# Tuning a minibinder, one mutant at a time

The target is a thiamine pyrophosphate enzyme TPP-binding domain-containing protein.

Target sequence: MTSENSKEFSLLSKGHSMCGGCSVAVAMNLISRAAPKDIIISCATSCLEVTTSMYPDTAWNVPWIHAAFETASSVASGVEAGTERLGKDWKILAIAGDGGTFDIGFQSLSGMLERGHKVTQVCLDNEQYANTGCQRSSATPYGASTTTSPSGKASIGNTTFKKPIVEIAAAHDIPYAASASIAYPQDLIRKMKIAFEKQPSFVHIHCPCTTGWKFDTSQTINIAKLAVETGMWALFEIEDGQFKITKRIENKKPIEEYLKTQGRFKHLMKNKDEIKKIQEHVNKAWKKYEMKEQNKC

Starting binder sequence: SPRLDIYVYDDRTRETELMIVDLGGTEKVREVIEILQAYLEDYLAGGEPAEVRVLKDTERELIVELERESGHRFIIIFELN

Predicted structure:
Amino acid sequence: MTSENSKEFSLLSKGHSMCGGCSVAVAMNLISRAAPKDIIISCATSCLEVTTSMYPDTAWNVPWIHAAFETASSVASGVEAGTERLGKDWKILAIAGDGGTFDIGFQSLSGMLERGHKVTQVCLDNEQYANTGCQRSSATPYGASTTTSPSGKASIGNTTFKKPIVEIAAAHDIPYAASASIAYPQDLIRKMKIAFEKQPSFVHIHCPCTTGWKFDTSQTINIAKLAVETGMWALFEIEDGQFKITKRIENKKPIEEYLKTQGRFKHLMKNKDEIKKIQEHVNKAWKKYEMKEQNKC
Amino acid sequence: SPRLDIYVYDDRTRETELMIVDLGGTEKVREVIEILQAYLEDYLAGGEPAEVRVLKDTERELIVELERESGHRFIIIFELN
Repeated sequence: MTSENSKEFSLLSKGHSMCGGCSVAVAMNLISRAAPKDIIISCATSCLEVTTSMYPDTAWNVPWIHAAFETASSVASGVEAGTERLGKDWKILAIAGDGGTFDIGFQSLSGMLERGHKVTQVCLDNEQYANTGCQRSSATPYGASTTTSPSGKASIGNTTFKKPIVEIAAAHDIPYAASASIAYPQDLIRKMKIAFEKQPSFVHIHCPCTTGWKFDTSQTINIAKLAVETGMWALFEIEDGQFKITKRIENKKPIEEYLKTQGRFKHLMKNKDEIKKIQEHVNKAWKKYEMKEQNKC
Repeated sequence: SPRLDIYVYDDRTRETELMIVDLGGTEKVREVIEILQAYLEDYLAGGEPAEVRVLKDTERELIVELERESGHRFIIIFELN
């Protein structure tokens, strides 16, 4: 298991893993700046290979459990129960990608949140199964081309809109749930600090993937910024049931500005009806966020 | 960096599972092992009363036997490398 995973990460690290792993490495570095000293990490296999193959700028020097792809949350739950049984003051962090959060790992996440385990779970969301060939996941945006939802003359690519995972997590009545972006590092660090103090908690981090999204690595932060500036990635938190927009965009850029930067959407740029559908979805989502913030419930 | 390999042997299936933990630079290695031991004992007991017996306890290896009231037994080996 581990030697095969290490070999795969080594191959991905040679320029191509920098494309997929660069944003994850930035996210992990930012998380580490918020993390307490006594922390145990339960990490799904794919996330672990990023940390073991990256240079030391992710500076994590803590116990790291290699969990199976779908089990990061359940292992973290059991470890947390162990700390309580022994009266030990450790923080427990579960880390998974979008597949291990939105898809096969969702049952474990939901169970952990429902039972109230004092665990923080982070989803490092690159909107696909990047380690196994860039297949579609439930986090993949509408219209994106992936290896299992390809685009062509008869197909727009992925036909579903992204699951509202932060709001779904918050529906378990947990103390803290938030979205975050590597393009807004101070906001991300602040949210992670709160998440470690108010457990169970869930933080959803946008991690642009150079390889899967088909863009130049130098554009990684710019694309993360465009996701926020167009409203495609909302920055908000739900603390003790109170919804708060943490980055307000007064004059949102049209979603085309974000879509046109990525090869996975290239086929959409000539399809005004599909672009309008995406824009309407974003507009509707923001009306909902603003209503939730005004109601303060 | 130090590595903790945890083997769990199930006497009914006669299979061994492996859990790998990179310990990093923590100075609290014993405390981490105790936490993981508590987790695994609870998990492997499976909701039954269980007896736990330490078969070996050295600087580099801890071996624990867990036997459920039903007679189902597990061997847990913590190997520090």

Every structure and outcome here is a computational prediction, not a laboratory measurement.

## 1. Ile20 and Asp22

On the binder's second strand, Ile20 and Asp22 form backbone hydrogen bonds with target His66 and Trp64, respectively. Both lean on His66, and Asp22 hydrogen-bonds to it. How does a mutant with phenylalanine in place of Ile20 and asparagine in place of Asp22 fare against the starting design, our first template?

Result: It is predicted to fare about equally, so the template stays.

Asn22 gives up His66 and rests against Trp64. The backbone bonds survive, which may explain the tolerance.

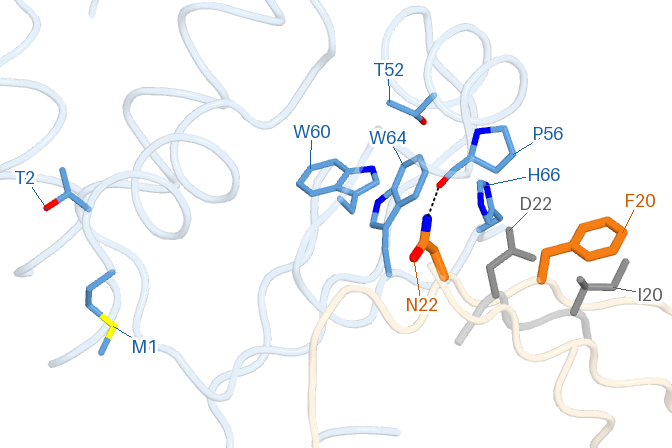
Phenylalanine replaces Ile20 and asparagine replaces Asp22 near target Trp64 and His66, with old side chains gray, new ones orange and target residues blue. The close-ups each come from a single predicted structure, whose polar contacts are dashed; the discussion ignores those that don't recur across predictions.

## 2. Gly24 and Lys28

In a binder loop, Gly24 grazes target Asn61 and Val62, while Lys28 lies against target Trp90 and forms a salt bridge with Asp38. Which way does affinity shift with valine in place of Gly24 and histidine in place of Lys28?

Result: Downward; predicted affinity drops.

Val24 stays at the fringe. His28 keeps the Trp90 contact but loses the salt bridge, a plausible cost of a shorter, mostly neutral side chain, though the valine may contribute too.

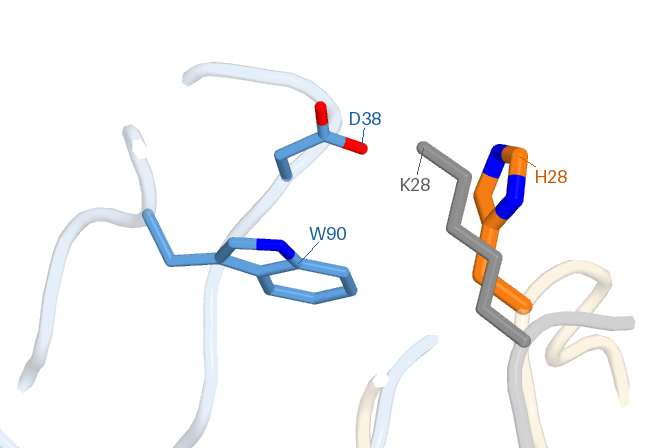
Histidine replaces Lys28 beside target Asp38 and Trp90.

## 3. Lys28 and Asp42

Binder Lys28 pairs with target Asp38, and Asp42, on the binder's first helix, just brushes target Arg85. Does putting phenylalanine in place of Lys28 and glutamine in place of Asp42 undermine what the template does well?

Result: Yes, it undermines predicted binding.

The mutant cannot be placed reliably on the target, so its contacts are unknown. Phenylalanine cannot form a salt bridge, which again suggests that the lysine's charge matters.

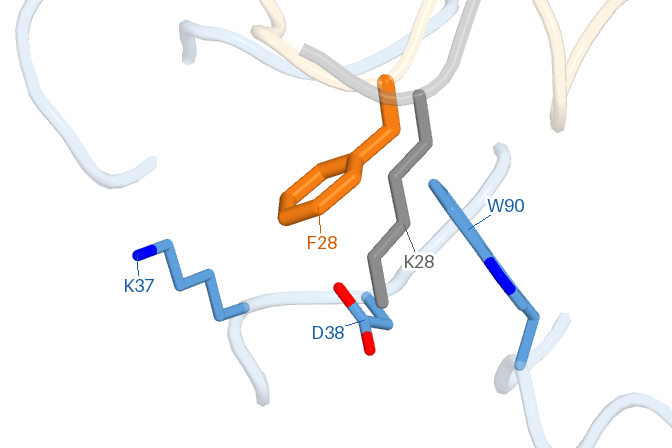
Phenylalanine replaces Lys28, shown with target Lys37, Asp38 and Trp90.

## 4. Val8 and Tyr43

Neither Val8, on the binder's first strand, nor Tyr43, on its first helix, touches the target consistently. With isoleucine in place of Val8 and arginine in place of Tyr43, does the binder attach better?

Result: Yes, it is predicted to attach better, and this mutant becomes the template.

The new residues make no lasting target contact either, so contacts do not explain the gain, and neither change can be credited alone.

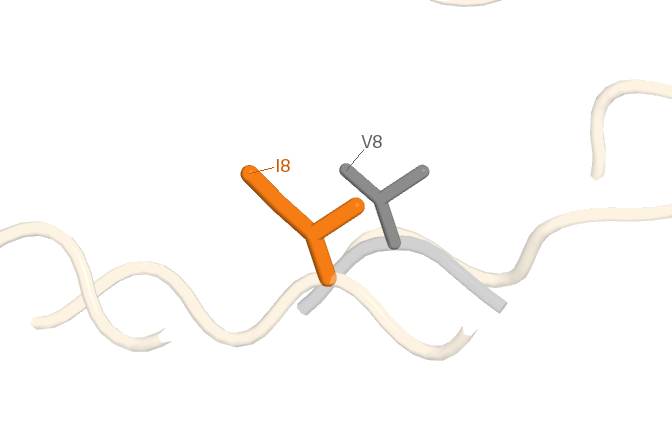
Isoleucine replaces Val8, with no target residue near enough to draw.

## 5. Pro2 and Glu34

Pro2, in the binder's opening loop, has no regular partner, and Glu34, on its helix, only skims target Leu86. Is binding strength sacrificed with glutamine in place of Pro2 and aspartate in place of Glu34?

Result: No, predicted strength is preserved, and the template stays.

Gln2 remains unengaged and Asp34 still skims Leu86. Both positions probably contribute little.

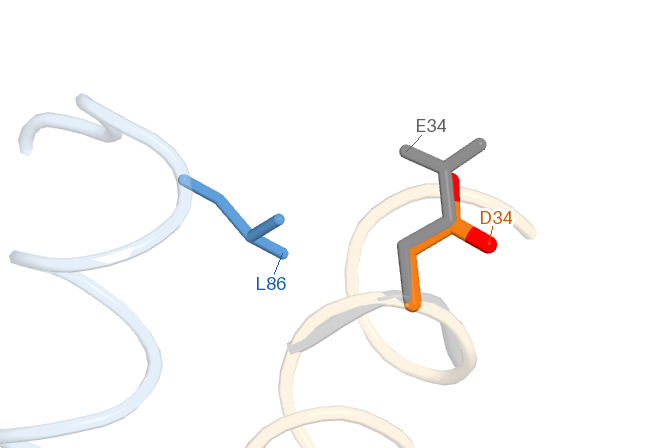
Aspartate replaces Glu34 near target Leu86.

## 6. Thr26 and Lys28

Binder loop residue Thr26 rests on target Pro63, while Lys28 engages target Asp38 and Trp90. How does a mutant with tyrosine in place of Thr26 and arginine in place of Lys28 compare with the template?

Result: It fares worse in the prediction.

Arg28 retains the salt bridge and the Trp90 contact. Tyr26, however, leaves Pro63, and binder Gly25 loses its backbone hydrogen bond to target Asn61. The bulky ring may unsettle the loop, although its effect cannot be separated from the arginine's.

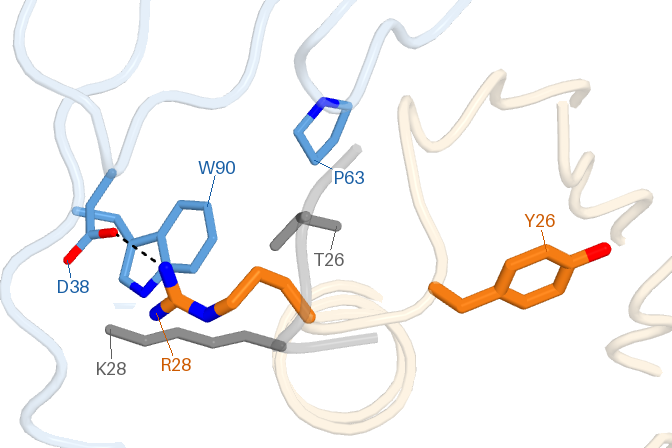
Tyrosine replaces Thr26 and arginine replaces Lys28 near target Asp38, Pro63 and Trp90.

## 7. Glu31 and Ile35

On the binder's helix, Glu31 touches target Lys88 and hydrogen-bonds to Trp90. Ile35 nestles among target Ile40, Thr83, Lys88 and Trp90. Where does affinity go with glutamine in place of Glu31 and valine in place of Ile35?

Result: Downward; affinity is expected to fall.

Gln31 preserves the glutamate's contacts, but Val35 no longer reaches Ile40 or Trp90. Being a carbon smaller, valine probably underfills this pocket. Removing a negative charge beside Lys88 could also hurt.

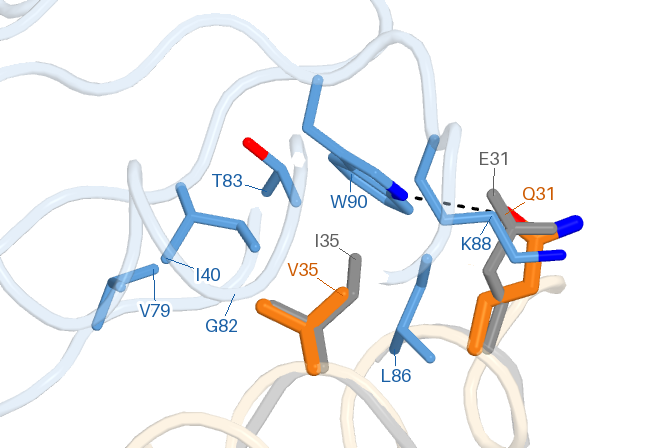
Glutamine replaces Glu31 and valine replaces Ile35 among target Ile40, Thr83, Lys88 and Trp90.

## 8. Ser1 and Asp22

The binder's terminal Ser1 grazes target Thr58. Its Asp22 sits against that threonine and hydrogen-bonds to target His66 and the Trp64 backbone. Do alanine in place of Ser1 and leucine in place of Asp22 undercut the template?

Result: No, they are predicted to build on it, and both are carried forward.

Leu22 keeps only the backbone bond, and Ala1 has no stable contact. Elsewhere, binder Ala38 gains contact with target Arg85, while binder Gly25 loses its bond to target Asn61. These mixed shifts offer no clear explanation, but the hydrogen bond from position 22 to His66 looks dispensable.

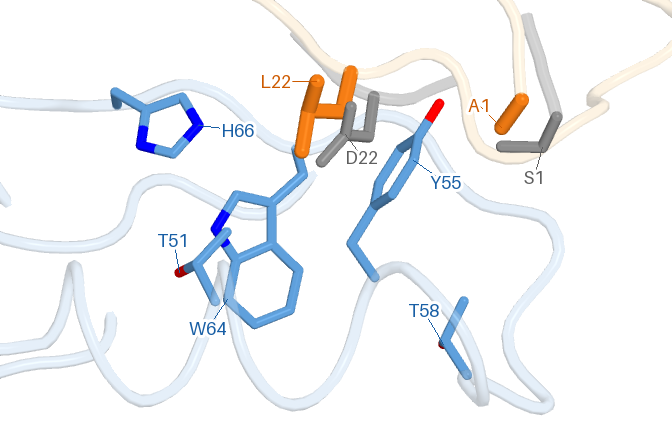
Alanine replaces Ser1 and leucine replaces Asp22 near target Thr58, Trp64 and His66.

## 9. Leu36 and Tyr39

In the binder's helix, Leu36 lightly touches target Ile65 and Val79, and Tyr39 covers Val75, Gly78 and Val79 on a target helix. Does the binder hold on better with isoleucine in place of Leu36 and glutamine in place of Tyr39?

Result: No, it is predicted to hold on far less well.

Ile36 settles against Ile65, but Gln39 loses Val75, and binder Ala38 parts from target Leu86. A flexible, polar glutamine is probably a poor substitute for a broad ring on this nonpolar patch.

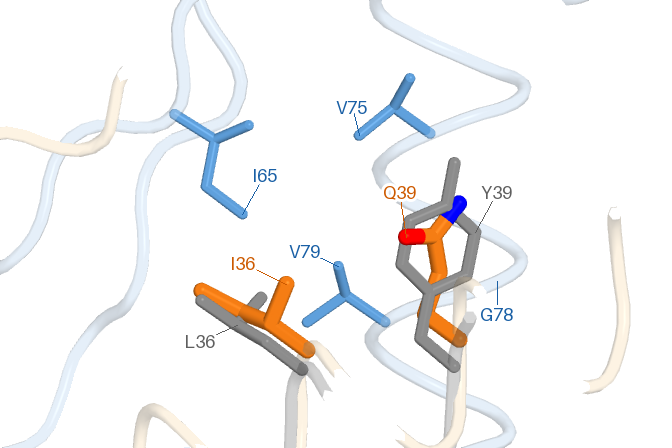
Isoleucine replaces Leu36 and glutamine replaces Tyr39 beside target Ile65, Val75, Gly78 and Val79.

## 10. Ile35 and Glu41

Binder Ile35 now contacts target Ile40, Thr83, Leu86, Lys88 and Trp90. Farther along the binder's helix, Glu41 forms a salt bridge with target Arg85. Do valine in place of Ile35 and aspartate in place of Glu41 cost binding strength?

Result: Yes, a great deal of predicted strength is lost.

Val35 keeps only Thr83 and Lys88, Asp41 loses the bridge, and binder Ala38 slips off Arg85. Both changes preserve chemical character while trimming the side chain, so reach appears to matter.

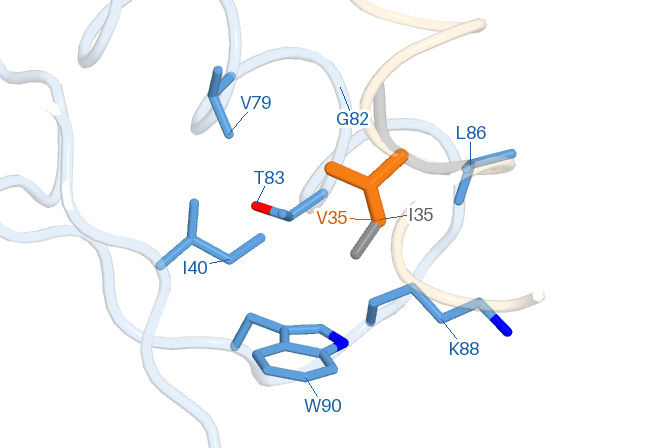
Valine replaces Ile35 among target Ile40, Thr83, Leu86, Lys88 and Trp90.

## 11. Tyr39 and Asp42

Binder Tyr39 lies across target Val75, Gly78 and Val79, while Asp42 makes glancing contact with target Arg85. How does the binder fare with phenylalanine in place of Tyr39 and valine in place of Asp42?

Result: Its computed binding is worse than the template's.

Phe39 covers the same patch and Val42 still brushes Arg85, though binder Ala38 loses that arginine. The missing hydroxyl or the missing negative charge near Arg85 could be responsible; the contacts do not settle which.

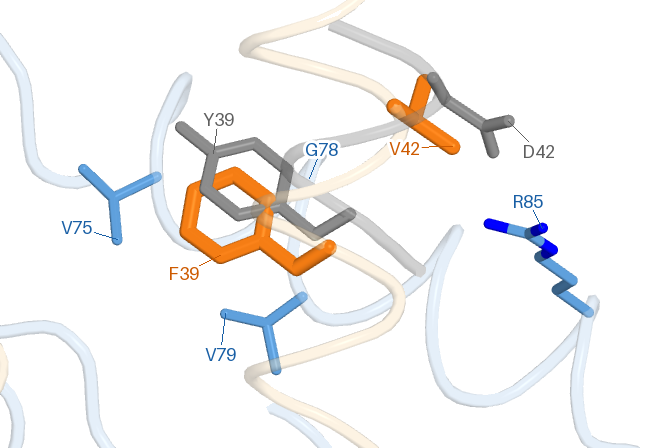
Phenylalanine replaces Tyr39 and valine replaces Asp42 near target Val75, Gly78, Val79 and Arg85.

## 12. Gly24 and Glu31

Binder Gly24 skirts target Trp60, Asn61 and Val62, and Glu31 touches target Lys88 while hydrogen-bonding to Trp90. In which direction does aspartate in place of both Gly24 and Glu31 move affinity?

Result: Sharply downward, according to the prediction.

Asp31 forms a salt bridge with Lys88 and touches Trp90, but the hydrogen bond is gone. Asp24 remains peripheral. The shorter acid may miss a useful bond, or the loop may need glycine's flexibility, which would also fit mutant 2.

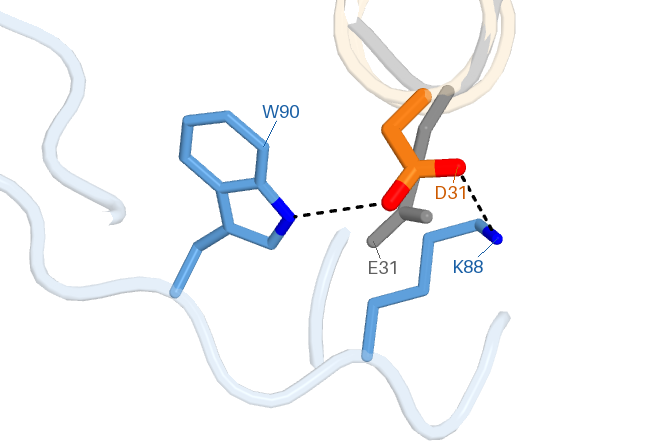
Aspartate replaces Glu31 beside target Lys88 and Trp90.

## 13. Glu31 and Tyr39

The binder's helix meets target Lys88 and Trp90 through Glu31, and target Val75, Gly78 and Val79 through Tyr39. Do arginine in place of Glu31 and histidine in place of Tyr39 erode the template's strengths?

Result: Yes, predicted binding suffers severely.

No dependable arrangement of the complex emerges. On chemical grounds, arginine could repel Lys88, and the smaller, more polar histidine may suit the valines poorly.

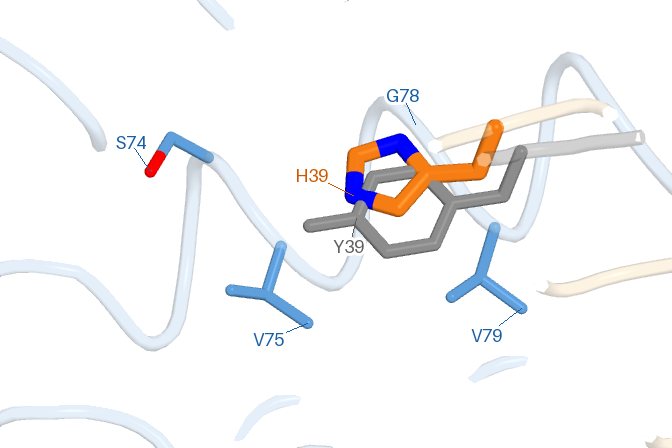
Histidine replaces Tyr39, shown with target Ser74, Val75, Gly78 and Val79.

## 14. Val21 and Leu22

On the binder's second strand, Val21 leans on target Ile65 and Leu22 bonds to the backbone of target Trp64. Does attachment improve with alanine in place of Val21 and arginine in place of Leu22?

Result: No, modelled attachment is about as before, and the template stays.

Ala21 still reaches Ile65, and Arg22 lies against Trp64 with its backbone bond intact. Binder Gly24 gains a backbone bond to target Val62, while binder Ile35 loses target Ile40. Pairing through the backbone probably lets this stretch accept very different side chains.

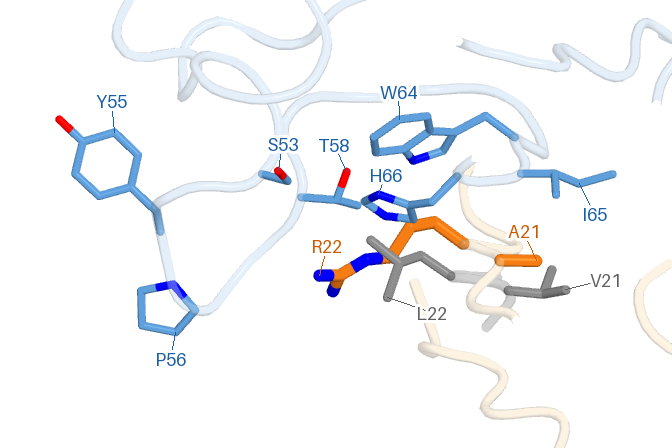
Alanine replaces Val21 and arginine replaces Leu22 near target Trp64, Ile65 and His66.

## 15. Leu23 and Ala38

Binder loop residue Leu23 grazes target Val62 and Pro63, while Ala38, within the binder's helix, fits against target Arg85 and Leu86. Is strength given up with methionine in place of Leu23 and proline in place of Ala38?

Result: Yes, computed binding strength falls steeply.

The binder's position is too uncertain to read contacts. Proline lacks the backbone amide hydrogen that a helix relies on, so distortion is a reasonable guess, though the methionine is not tested alone.

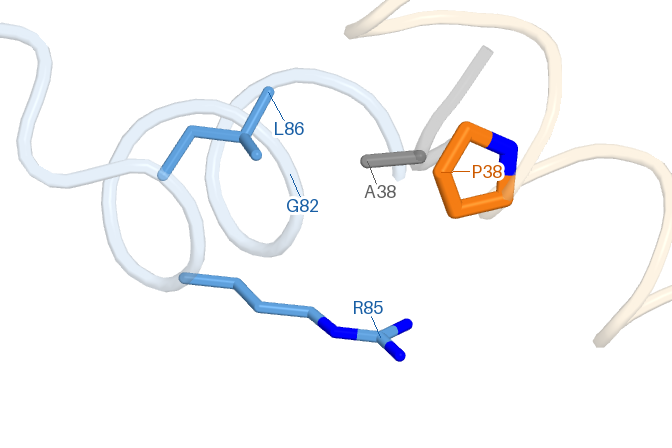
Proline replaces Ala38, shown with target Gly82, Arg85 and Leu86.

## 16. Ala1 and Ile20

Binder Ala1 has no consistent partner, while Ile20 rests on target His66 and pairs with its backbone. How does a mutant with serine in place of Ala1 and tyrosine in place of Ile20 measure up?

Result: It is predicted to fare better and becomes the template.

Tyr20 keeps the His66 contacts, adds target Trp64 and hydrogen-bonds to the backbone of target Ser53. Binder Leu22 now meets target Trp60, which the restored Ser1 just brushes. Phenylalanine brings no gain in mutant 1, hinting that the hydroxyl helps, although the accompanying changes differ.

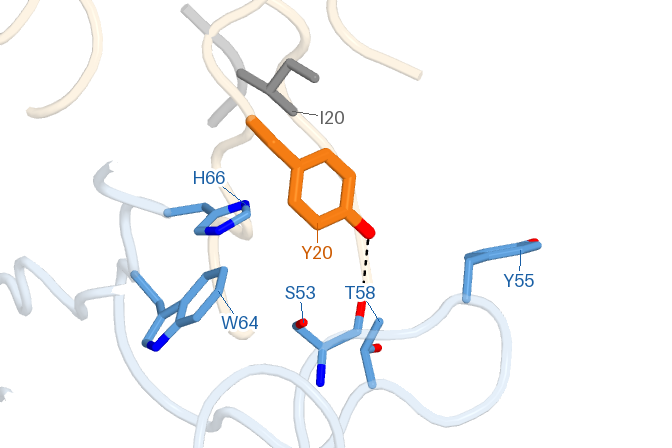
Tyrosine replaces Ile20 near target Ser53, Trp64 and His66.

## 17. Arg3 and Tyr39

Arg3, on the binder's first strand, scarcely reaches target Tyr55, while binder Tyr39 covers target Val75, Gly78 and Val79. Which way does affinity move with glutamine in place of Arg3 and arginine in place of Tyr39?

Result: Downward; predicted affinity drops a long way.

There is no trustworthy bound structure to inspect. A charge on the nonpolar patch is a likely cause, consistent with the setbacks in every other mutant that replaces Tyr39.

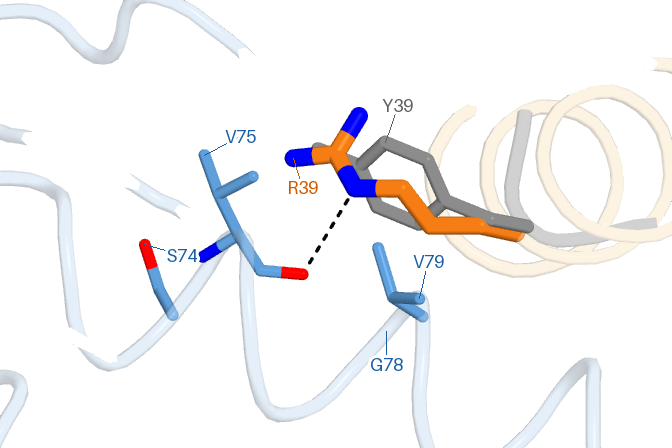
Arginine replaces Tyr39, shown with target Ser74, Val75, Gly78 and Val79.

## What this target wants from a binder

The best design is mutant 16, predicted to bind far better than the start. It carries isoleucine in place of Val8, tyrosine in place of Ile20, leucine in place of Asp22 and arginine in place of Tyr43.

Final binder sequence: SPRLDIYIYDDRTRETELMYVLLGGTEKVREVIEILQAYLEDRLAGGEPAEVRVLKDTERELIVELERESGHRFIIIFELN

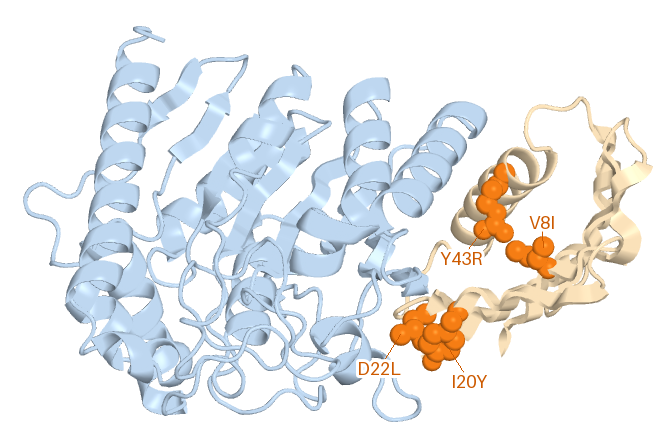
The final complex shows the target in pale blue and the binder in pale orange, with side chains that differ from the start as orange spheres.

Because the changes come in pairs, preferences at single positions are inferences. The predictions favor a binder strand whose backbone pairs with target Trp64 and His66, with binder Met19 and Val21 against target Ile65. Tyrosine suits position 20, where it reaches target Ser53. Position 22 is permissive, and its leucine ends up among target Ser53, Thr58, Trp60 and Trp64. Binder Ile8 and Arg43 are favored together, for reasons the contacts do not reveal.

Along the binder's helix, the predictions favor the original contact residues: a long acid at 31 for target Lys88 and Trp90, isoleucine at 35 to fill the pocket by target Ile40, helix-friendly alanine at 38, and tyrosine at 39 over target Val75, Gly78 and Val79. Binder Glu41 and Asp42 complement target Arg85. In the binder's loop, they favor glycine at 24, a compact threonine at 26 against target Pro63, and lysine at 28 opposite target Asp38.

The changes to avoid, by these predictions, are shortening the side chains at 31, 35 or 41, replacing Tyr39 (especially with something more polar or charged), removing the positive charge at 28, adding bulk at 24 or 26, and putting proline in the helix.